The starting design is an antibody Fv set against a bacterial DUF7660 domain-containing protein.

Target sequence: MSGSDDLDELLERVNDEQSFIAFIQALGADFALERTMNEPLSPYGLGALGWENGSVDAFLEAAGAWAIDSSRLVGADVSSANVWQRCASILLAGKFYE

Starting design: VH: EVQLVQSGAEVKKPGSSVKVSCKASGGSLRHQTFSWVRQAPGQGLEWMGVIIGMLGIINYAQKFQGRVTITADESTSTAYMELSSLRSEDTAVYYCARAIGIRRPGSLAYWGQGTLVTVSS VL: NFMLTQPHSVSESPGKTVTISCTRSSGDIDDNDVQWYQQRPGSAPTTVIYENNKRPSGVPDRFSGSIDSSSNSASLTISGLKTEDEADYYCQSADDSRYIVVFGGGTKLTVL

Structure prediction before any mutation:
Amino acid sequence: MSGSDDLDELLERVNDEQSFIAFIQALGADFALERTMNEPLSPYGLGALGWENGSVDAFLEAAGAWAIDSSRLVGADVSSANVWQRCASILLAGKFYE
Amino acid sequence: EVQLVQSGAEVKKPGSSVKVSCKASGGSLRHQTFSWVRQAPGQGLEWMGVIIGMLGIINYAQKFQGRVTITADESTSTAYMELSSLRSEDTAVYYCARAIGIRRPGSLAYWGQGTLVTVSS
Amino acid sequence: NFMLTQPHSVSESPGKTVTISCTRSSGDIDDNDVQWYQQRPGSAPTTVIYENNKRPSGVPDRFSGSIDSSSNSASLTISGLKTEDEADYYCQSADDSRYIVVFGGGTKLTVL
Repeated sequence: MSGSDDLDELLERVNDEQSFIAFIQALGADFALERTMNEPLSPYGLGALGWENGSVDAFLEAAGAWAIDSSRLVGADVSSANVWQRCASILLAGKFYE
Repeated sequence: EVQLVQSGAEVKKPGSSVKVSCKASGGSLRHQTFSWVRQAPGQGLEWMGVIIGMLGIINYAQKFQGRVTITADESTSTAYMELSSLRSEDTAVYYCARAIGIRRPGSLAYWGQGTLVTVSS
Repeated sequence: NFMLTQPHSVSESPGKTVTISCTRSSGDIDDNDVQWYQQRPGSAPTTVIYENNKRPSGVPDRFSGSIDSSSNSASLTISGLKTEDEADYYCQSADDSRYIVVFGGGTKLTVL
């Protein structure tokens, strides 16, 4: 695990294959970390790091849904500087876009 | 712990505008979905609009279309609701509420303390 | 779009059971999740039921939610009524595809 656990900060820096791979690894580590934490769940059953999708099919469905929804929008909030960053954003949405 | 802390009570004249703030804790504002809900004295809950996290989609209740503006400032983790052309019937407590999930306005899991806005001449 | 209709008031004695209805005017109650909020005077609403029948942790199991497709309605049931249950109760649903939230008119529960 790196000293940087802020997925948004890493996402901003994704611009090539190497930084994209680092992002994927950080996203996976974020899920693994939540599973090992001893902190109580939220009143709604969410872990300390906010994962909403804990199965591969739910994760991929959420990522795909965000990809479709965001492709219909124009603006800085959903725009990406490069294709690697776009792919990282889609994967990040798999965490909690439902 | 998620907390939603709203700006203080305001007294406004008819025809003016009010901008209520809602400061959120517990993560990036872009990963959160918020609704604004108001309640006039002795009345029920009335939904005003929503901002959907990660998409920036904003939708307003038809009643408020043209008078309400919902915004968010990621740098301060603060959501805003501005209501213009105020009338006496806009006197109400205004709540921000955060959804459980992001994609859907759905379940309003966390509520701010409310902001009383009084419109009187 | 659609409306959610609740009775204006209900009352029941301590220890008894009350059911508060929430009827959807058009479209299917099954199409979107139903939430229930409790609001005491001077306070913000709090969630007692989400996603039709789930309780946030800390909400007593005497609170339950259900859906009846045949009557196009949701219900909040409170068993073993206590005086602290006296509050206003709101059902809420949404049209998620259009990003619309709909509240019921609210029900005042009196515990006699």

Numbering is sequential along each chain, and residues without a chain label belong to the target. Heavy-chain M54 and L55, in CDR-H2, cover a largely hydrophobic patch that includes W66, L73, F96 and Y97. CDR-H1 reaches D8, CDR-H3 runs alongside F96 to E98, and both chains close around Y44. All structures and binding changes here come from computer prediction, with nothing measured.

Heavy-chain A109 rests against Y44 and hydrogen-bonds to it through the backbone. What does the mutation A109K do? The model finds binding about as likely as before, so the starting design remains the incumbent, the one to beat. Lysine keeps both interactions, which suggests that they depend little on this side chain.

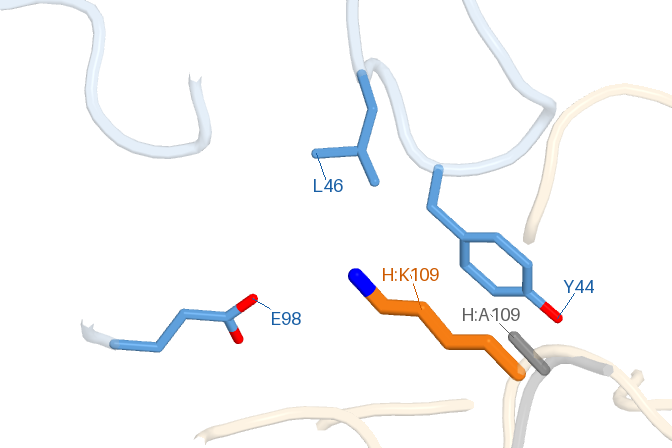
Heavy-chain A109K is shown with the old side chain in gray, the new one in orange, and target Y44, L46 and E98 in blue. Dashes in these pictures mark polar contacts in a single prediction; the text goes by what most predictions agree on, which may be fewer bonds.

What about heavy-chain G101E, at a CDR-H3 glycine that only grazes E52? This is predicted to destabilize the complex and is dropped. The glutamate lies against E98, probably bringing unwelcome negative charge to an already acidic spot.

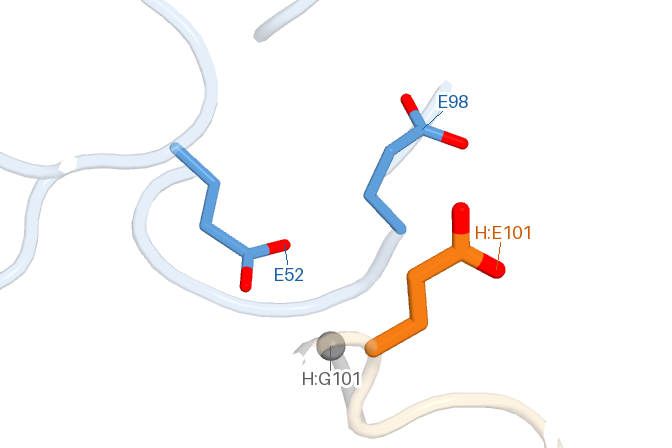
Heavy-chain G101E appears with target E52 and E98.

Heavy-chain S28, in CDR-H1, scarcely reaches D8. How does S28R fare? It is more likely to bind, by the model, and becomes the incumbent. Arginine lies along D5 and D8 and forms a salt bridge with D8, so its length and positive charge both seem to suit this acidic helix.

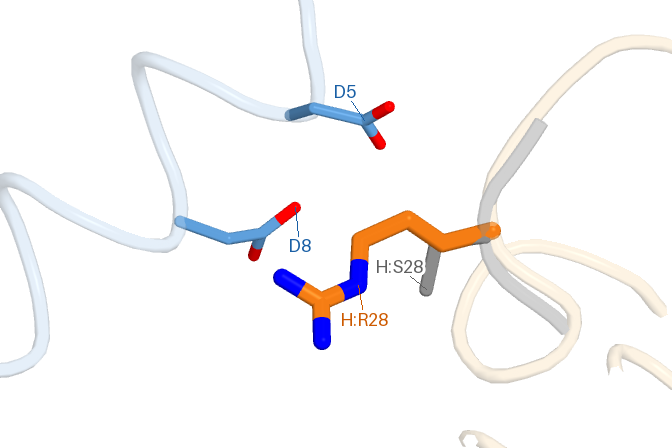
Heavy-chain S28R appears with target D5 and D8.

Heavy-chain H31 hydrogen-bonds to D8 and touches F96, while heavy-chain G101 skims E52 and E98. What happens with H31Y and G101R together? The pair is predicted to stabilize the complex, and both are carried forward. Tyrosine keeps the histidine's interactions and adds packing against D8 and L92, while arginine forms a salt bridge with E52 and leans on E98. Elsewhere, heavy-chain R30 gains a salt bridge to D77 and heavy-chain R103 loses one to D69. Fuller packing and charge pairing may both help, but their shares cannot be separated.

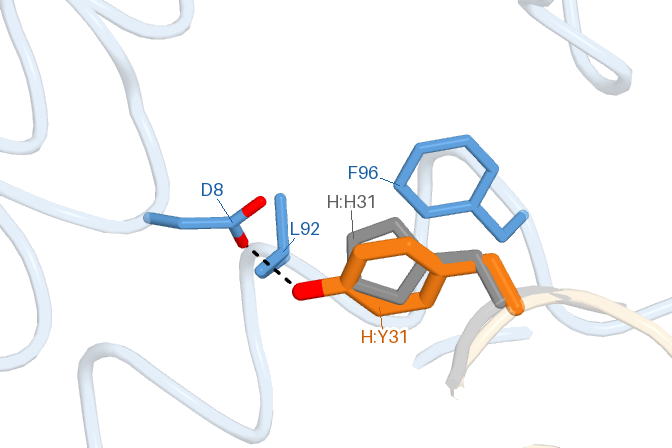
Heavy-chain H31Y is drawn with target D8, L92 and F96.

In the incumbent, heavy-chain R104 makes only glancing contact with E98. Does R104N matter? The model rates this design less likely to bind, so arginine stays. Asparagine brushes E98 just as lightly, leaving the result unexplained by contacts.

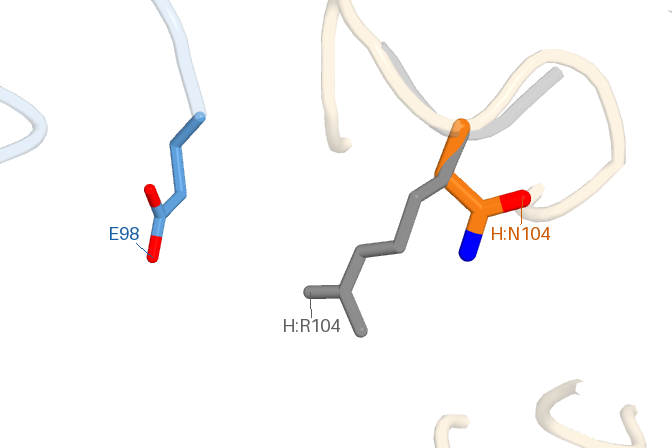
Heavy-chain R104N is drawn with target E98.

Light-chain S57, in CDR-L2, shares a backbone hydrogen bond with P43. What comes of S57F? Predicted stability is essentially unchanged, and the incumbent stands. Phenylalanine preserves the bond and adds packing against P43, apparently to little effect.

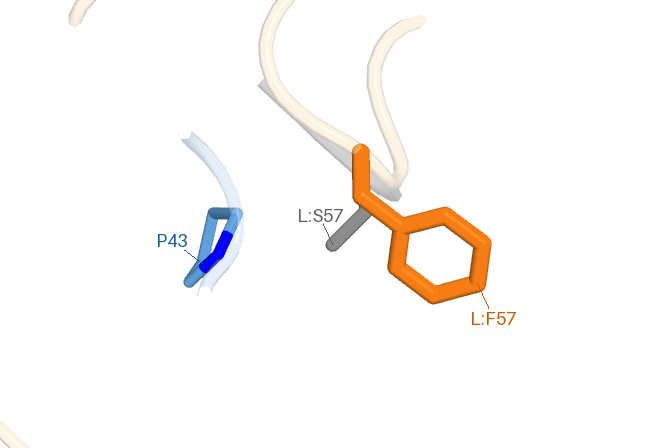
Light-chain S57F appears with target P43.

Heavy-chain L55 nestles among W66, D69, S70, L73 and Y97. How does the shorter side chain of L55V compare? It is about equally likely to bind, by the model, and leucine is retained. Valine reaches only L73 and Y97, but heavy-chain M54 now meets Y97 too. A smaller hydrophobic residue seems adequate here.

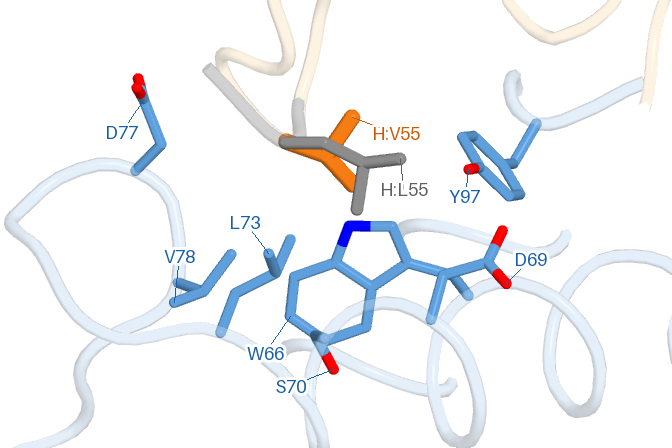
Heavy-chain L55V is shown with target W66, D69, S70, L73 and Y97.

Heavy-chain Y31 engages D8, L92 and F96, and heavy-chain R101 engages E52 and E98. What follows from Y31D with R101W? The combination is predicted to destabilize the complex severely and is discarded. The model cannot place this binder reliably, so its contacts are unknown. An acid near D8 and the removal of a positive charge near E52 are both plausible causes.

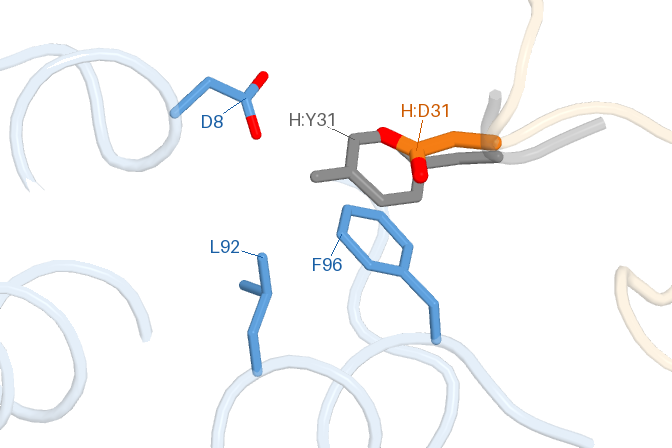
Heavy-chain Y31D, with the variant laid onto the earlier design's pose, is shown with target D8, L92 and F96.

What if heavy-chain L55D puts an aspartate where leucine spans the patch from W66 to Y97? Binding becomes less likely, by the model, and the incumbent holds. Aspartate touches and hydrogen-bonds to Y97 but sits near D69, and heavy-chain M54 loses its backbone hydrogen bond to W66. Since valine is tolerated, charge repulsion and lost hydrophobicity are likelier culprits than size.

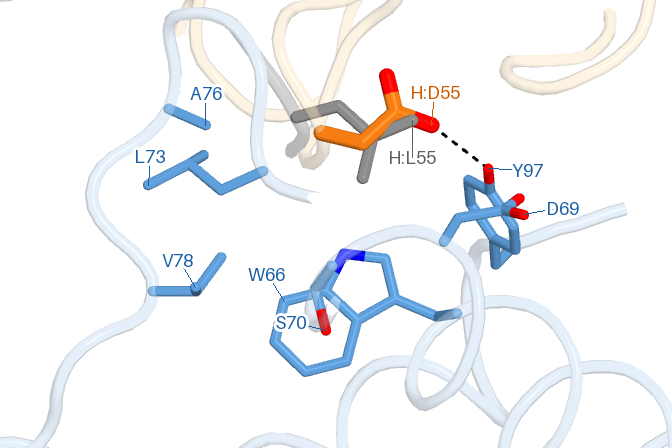
Heavy-chain L55D appears with target W66, D69, L73 and Y97.

Next door, heavy-chain G56 lies at the very edge of contact with D77. What does G56Y bring? It is predicted to destabilize the complex and is set aside. Tyrosine finds no consistent partner on the target, so the contacts offer little explanation. The loop may need glycine's small size or backbone freedom.

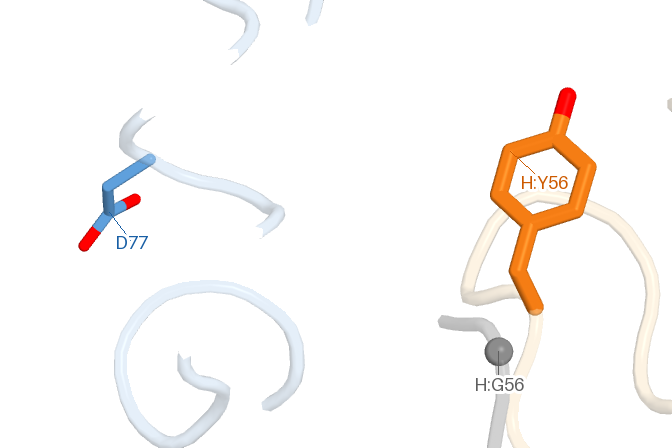
Heavy-chain G56Y is drawn with target D77.

Heavy-chain R30 holds D77 through a salt bridge and a hydrogen bond, while heavy-chain R103 lies against Y97 and E98. How do R30S and R103Y fare together? This design is far less likely to bind, by the model, and neither mutation is kept. Serine hydrogen-bonds to D8, and tyrosine settles onto W66, A93, F96 and Y97, while heavy-chain M54 loses W66 and A93. The ring may be displacing CDR-H2 from its patch, though either mutation could be responsible.

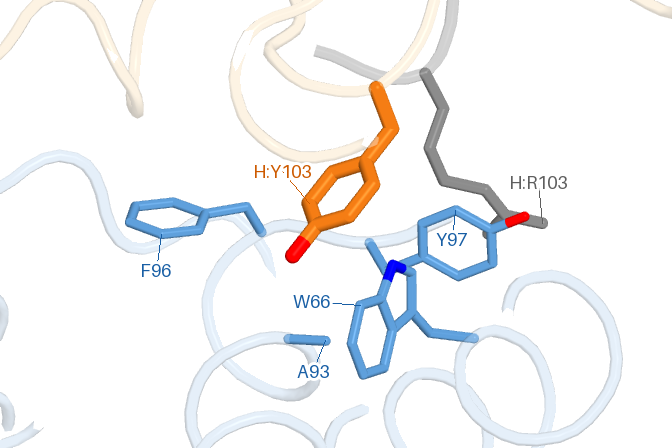
Heavy-chain R103Y, with the old binder laid onto the new pose, is shown with target W66, A93, F96 and Y97.

Heavy-chain Y31 hydrogen-bonds to D8 and presses against D8, L92 and F96. What is the effect of Y31K? It is predicted to destabilize the complex, so tyrosine stays. Lysine forms a salt bridge with D8 and still touches F96, but gives up L92, and heavy-chain R30 switches from D77 to D8. At this boundary between acidic and hydrophobic surface, a ring with a polar tip appears more useful than a charge.

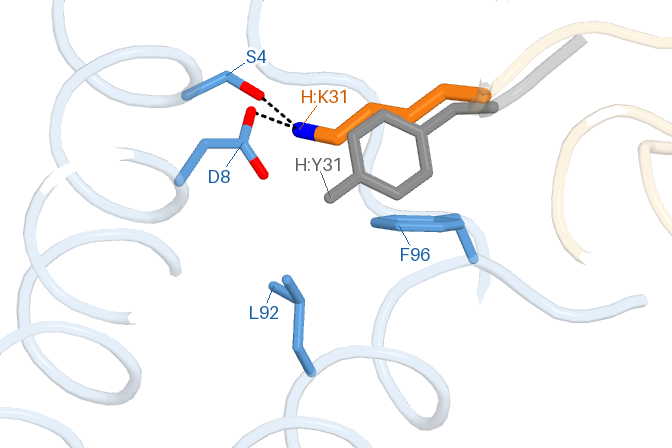
Heavy-chain Y31K appears with target D8, L92 and F96.

Suppose heavy-chain L55N and R101N replace both the leucine on the W66 patch and the arginine paired with E52. What then? The model makes binding much less likely, and the incumbent remains. No dependable arrangement of the complex emerges. Losing hydrophobic packing and a salt bridge together could account for this, but neither mutation is tested alone.

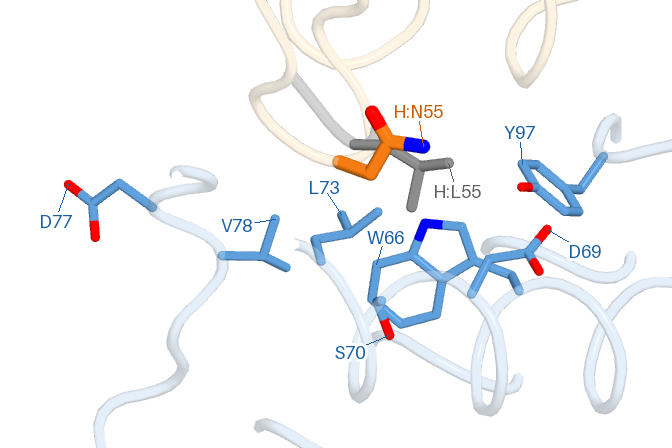
Heavy-chain L55N is drawn with target W66, D69, L73 and Y97.

Heavy-chain L55A trims that same leucine, and light-chain S57R replaces the serine bonded to P43. Where does this pair land? It is predicted to destabilize the complex and is not adopted. Alanine reaches only Y97. Arginine keeps the P43 bond, rests against that proline and adds hydrogen bonds to the backbone of L41 and S42. Alanine may be too small for the patch, though the light-chain mutation could also contribute.

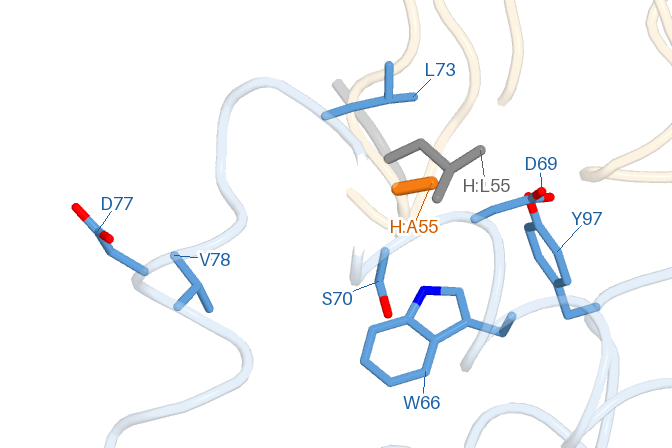
Heavy-chain L55A is shown with target W66, D69, S70, L73 and Y97.

Heavy-chain R28 touches D8 and forms a salt bridge with it. Does the reversion R28S make a difference in the present setting? The design is less likely to bind, by the model, so arginine is kept. Serine hardly reaches D5 or D8, and heavy-chain R30 loses its salt bridge to D77. This supports the value of a long, positive side chain here.

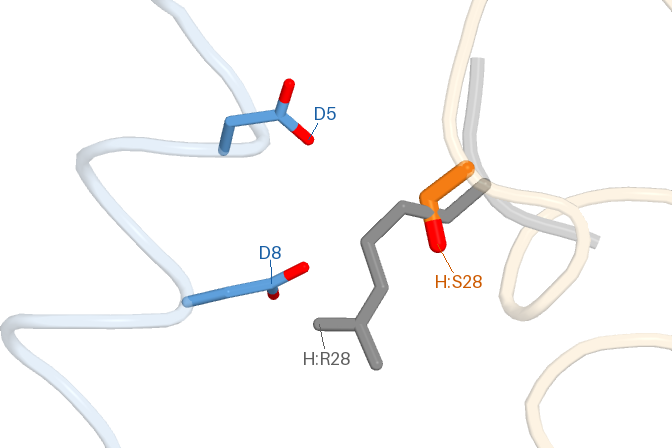
Heavy-chain R28S appears with target D5 and D8.

What does heavy-chain R103L do in place of the arginine lying along Y97 and E98? It is predicted to destabilize the complex greatly and is rejected. Leucine contacts F96 and Y97, while heavy-chain M54 loses its hydrogen bond to W66, as in the design with tyrosine here. Both uncharged replacements shift toward the hydrophobic patch, suggesting that arginine helps keep the loops in register.

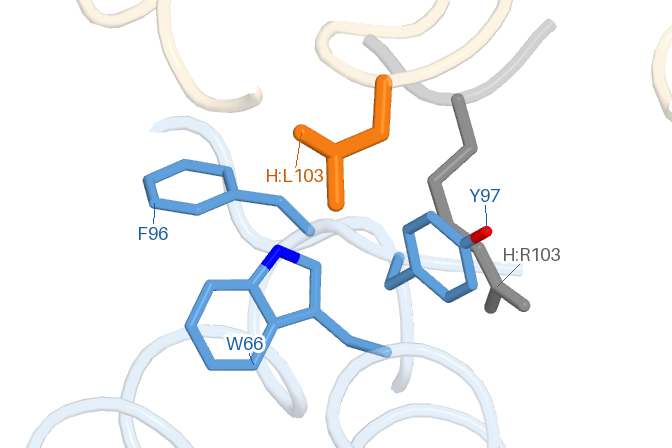
Heavy-chain R103L, with the old binder laid onto the new pose, is shown with target W66, F96 and Y97.

Heavy-chain I102 sits against F96. How does I102R compare? It is predicted to stabilize the complex and becomes the incumbent. Arginine keeps the F96 contact and adds a salt bridge with E52, probably because its hydrocarbon stem can pack while its tip reaches the acid. Meanwhile, heavy-chain R30 trades D77 for salt bridges with D8 and E12, heavy-chain M54 gains Y97, and heavy-chain L55 loses W66.

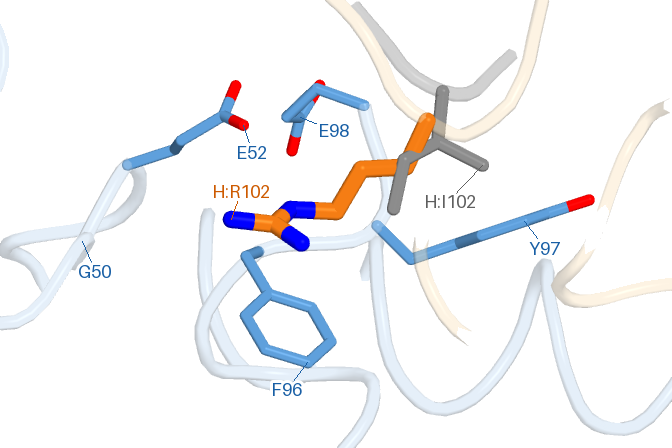
Heavy-chain I102R is drawn with target E52, F96, Y97 and E98.

The best design overall carries heavy-chain S28R, H31Y, G101R and I102R. By the model, it is far more likely to bind than the starting design, and its interface is predicted with confidence.

Final design: VH: EVQLVQSGAEVKKPGSSVKVSCKASGGRLRYQTFSWVRQAPGQGLEWMGVIIGMLGIINYAQKFQGRVTITADESTSTAYMELSSLRSEDTAVYYCARAIRRRRPGSLAYWGQGTLVTVSS VL: NFMLTQPHSVSESPGKTVTISCTRSSGDIDDNDVQWYQQRPGSAPTTVIYENNKRPSGVPDRFSGSIDSSSNSASLTISGLKTEDEADYYCQSADDSRYIVVFGGGTKLTVL

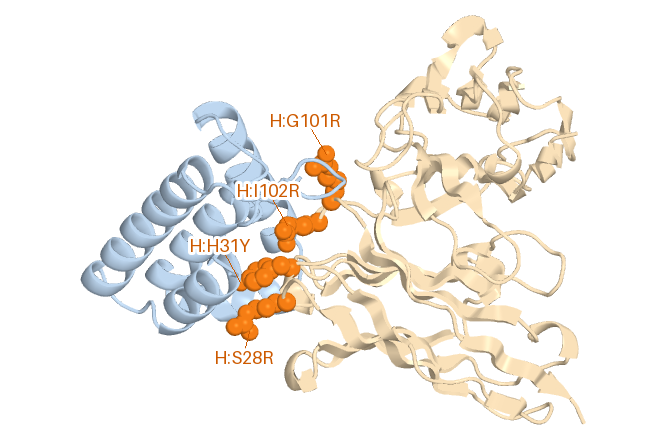
The whole final complex is shown with the target in pale blue, the binder in pale orange, and side chains that differ from the start as orange spheres.

Against this target, the predictions favor long, positive side chains around a hydrophobic center. Arginines at heavy-chain 28 and 30 meet the acidic stretch of D5, D8 and E12, those at heavy-chain 101 and 102 pair with E52, and heavy-chain R103 links D69 to Y97 and E98. Arginine is also preferred to asparagine at heavy-chain 104, for unclear reasons.

In the center, the predictions favor tyrosine at heavy-chain 31, spanning D8, L92 and F96, and leucine or valine at heavy-chain 55, beside heavy-chain M54 on W66. Heavy-chain A109 and Y110 and light-chain T47, Y50 and P56 enclose Y44, where the lone mutations tried nearby bring no predicted gain. The changes to avoid are acids facing the target's acids, polar or very small residues at heavy-chain 55, a bulky ring at heavy-chain 56, and hydrophobic replacements for heavy-chain R103.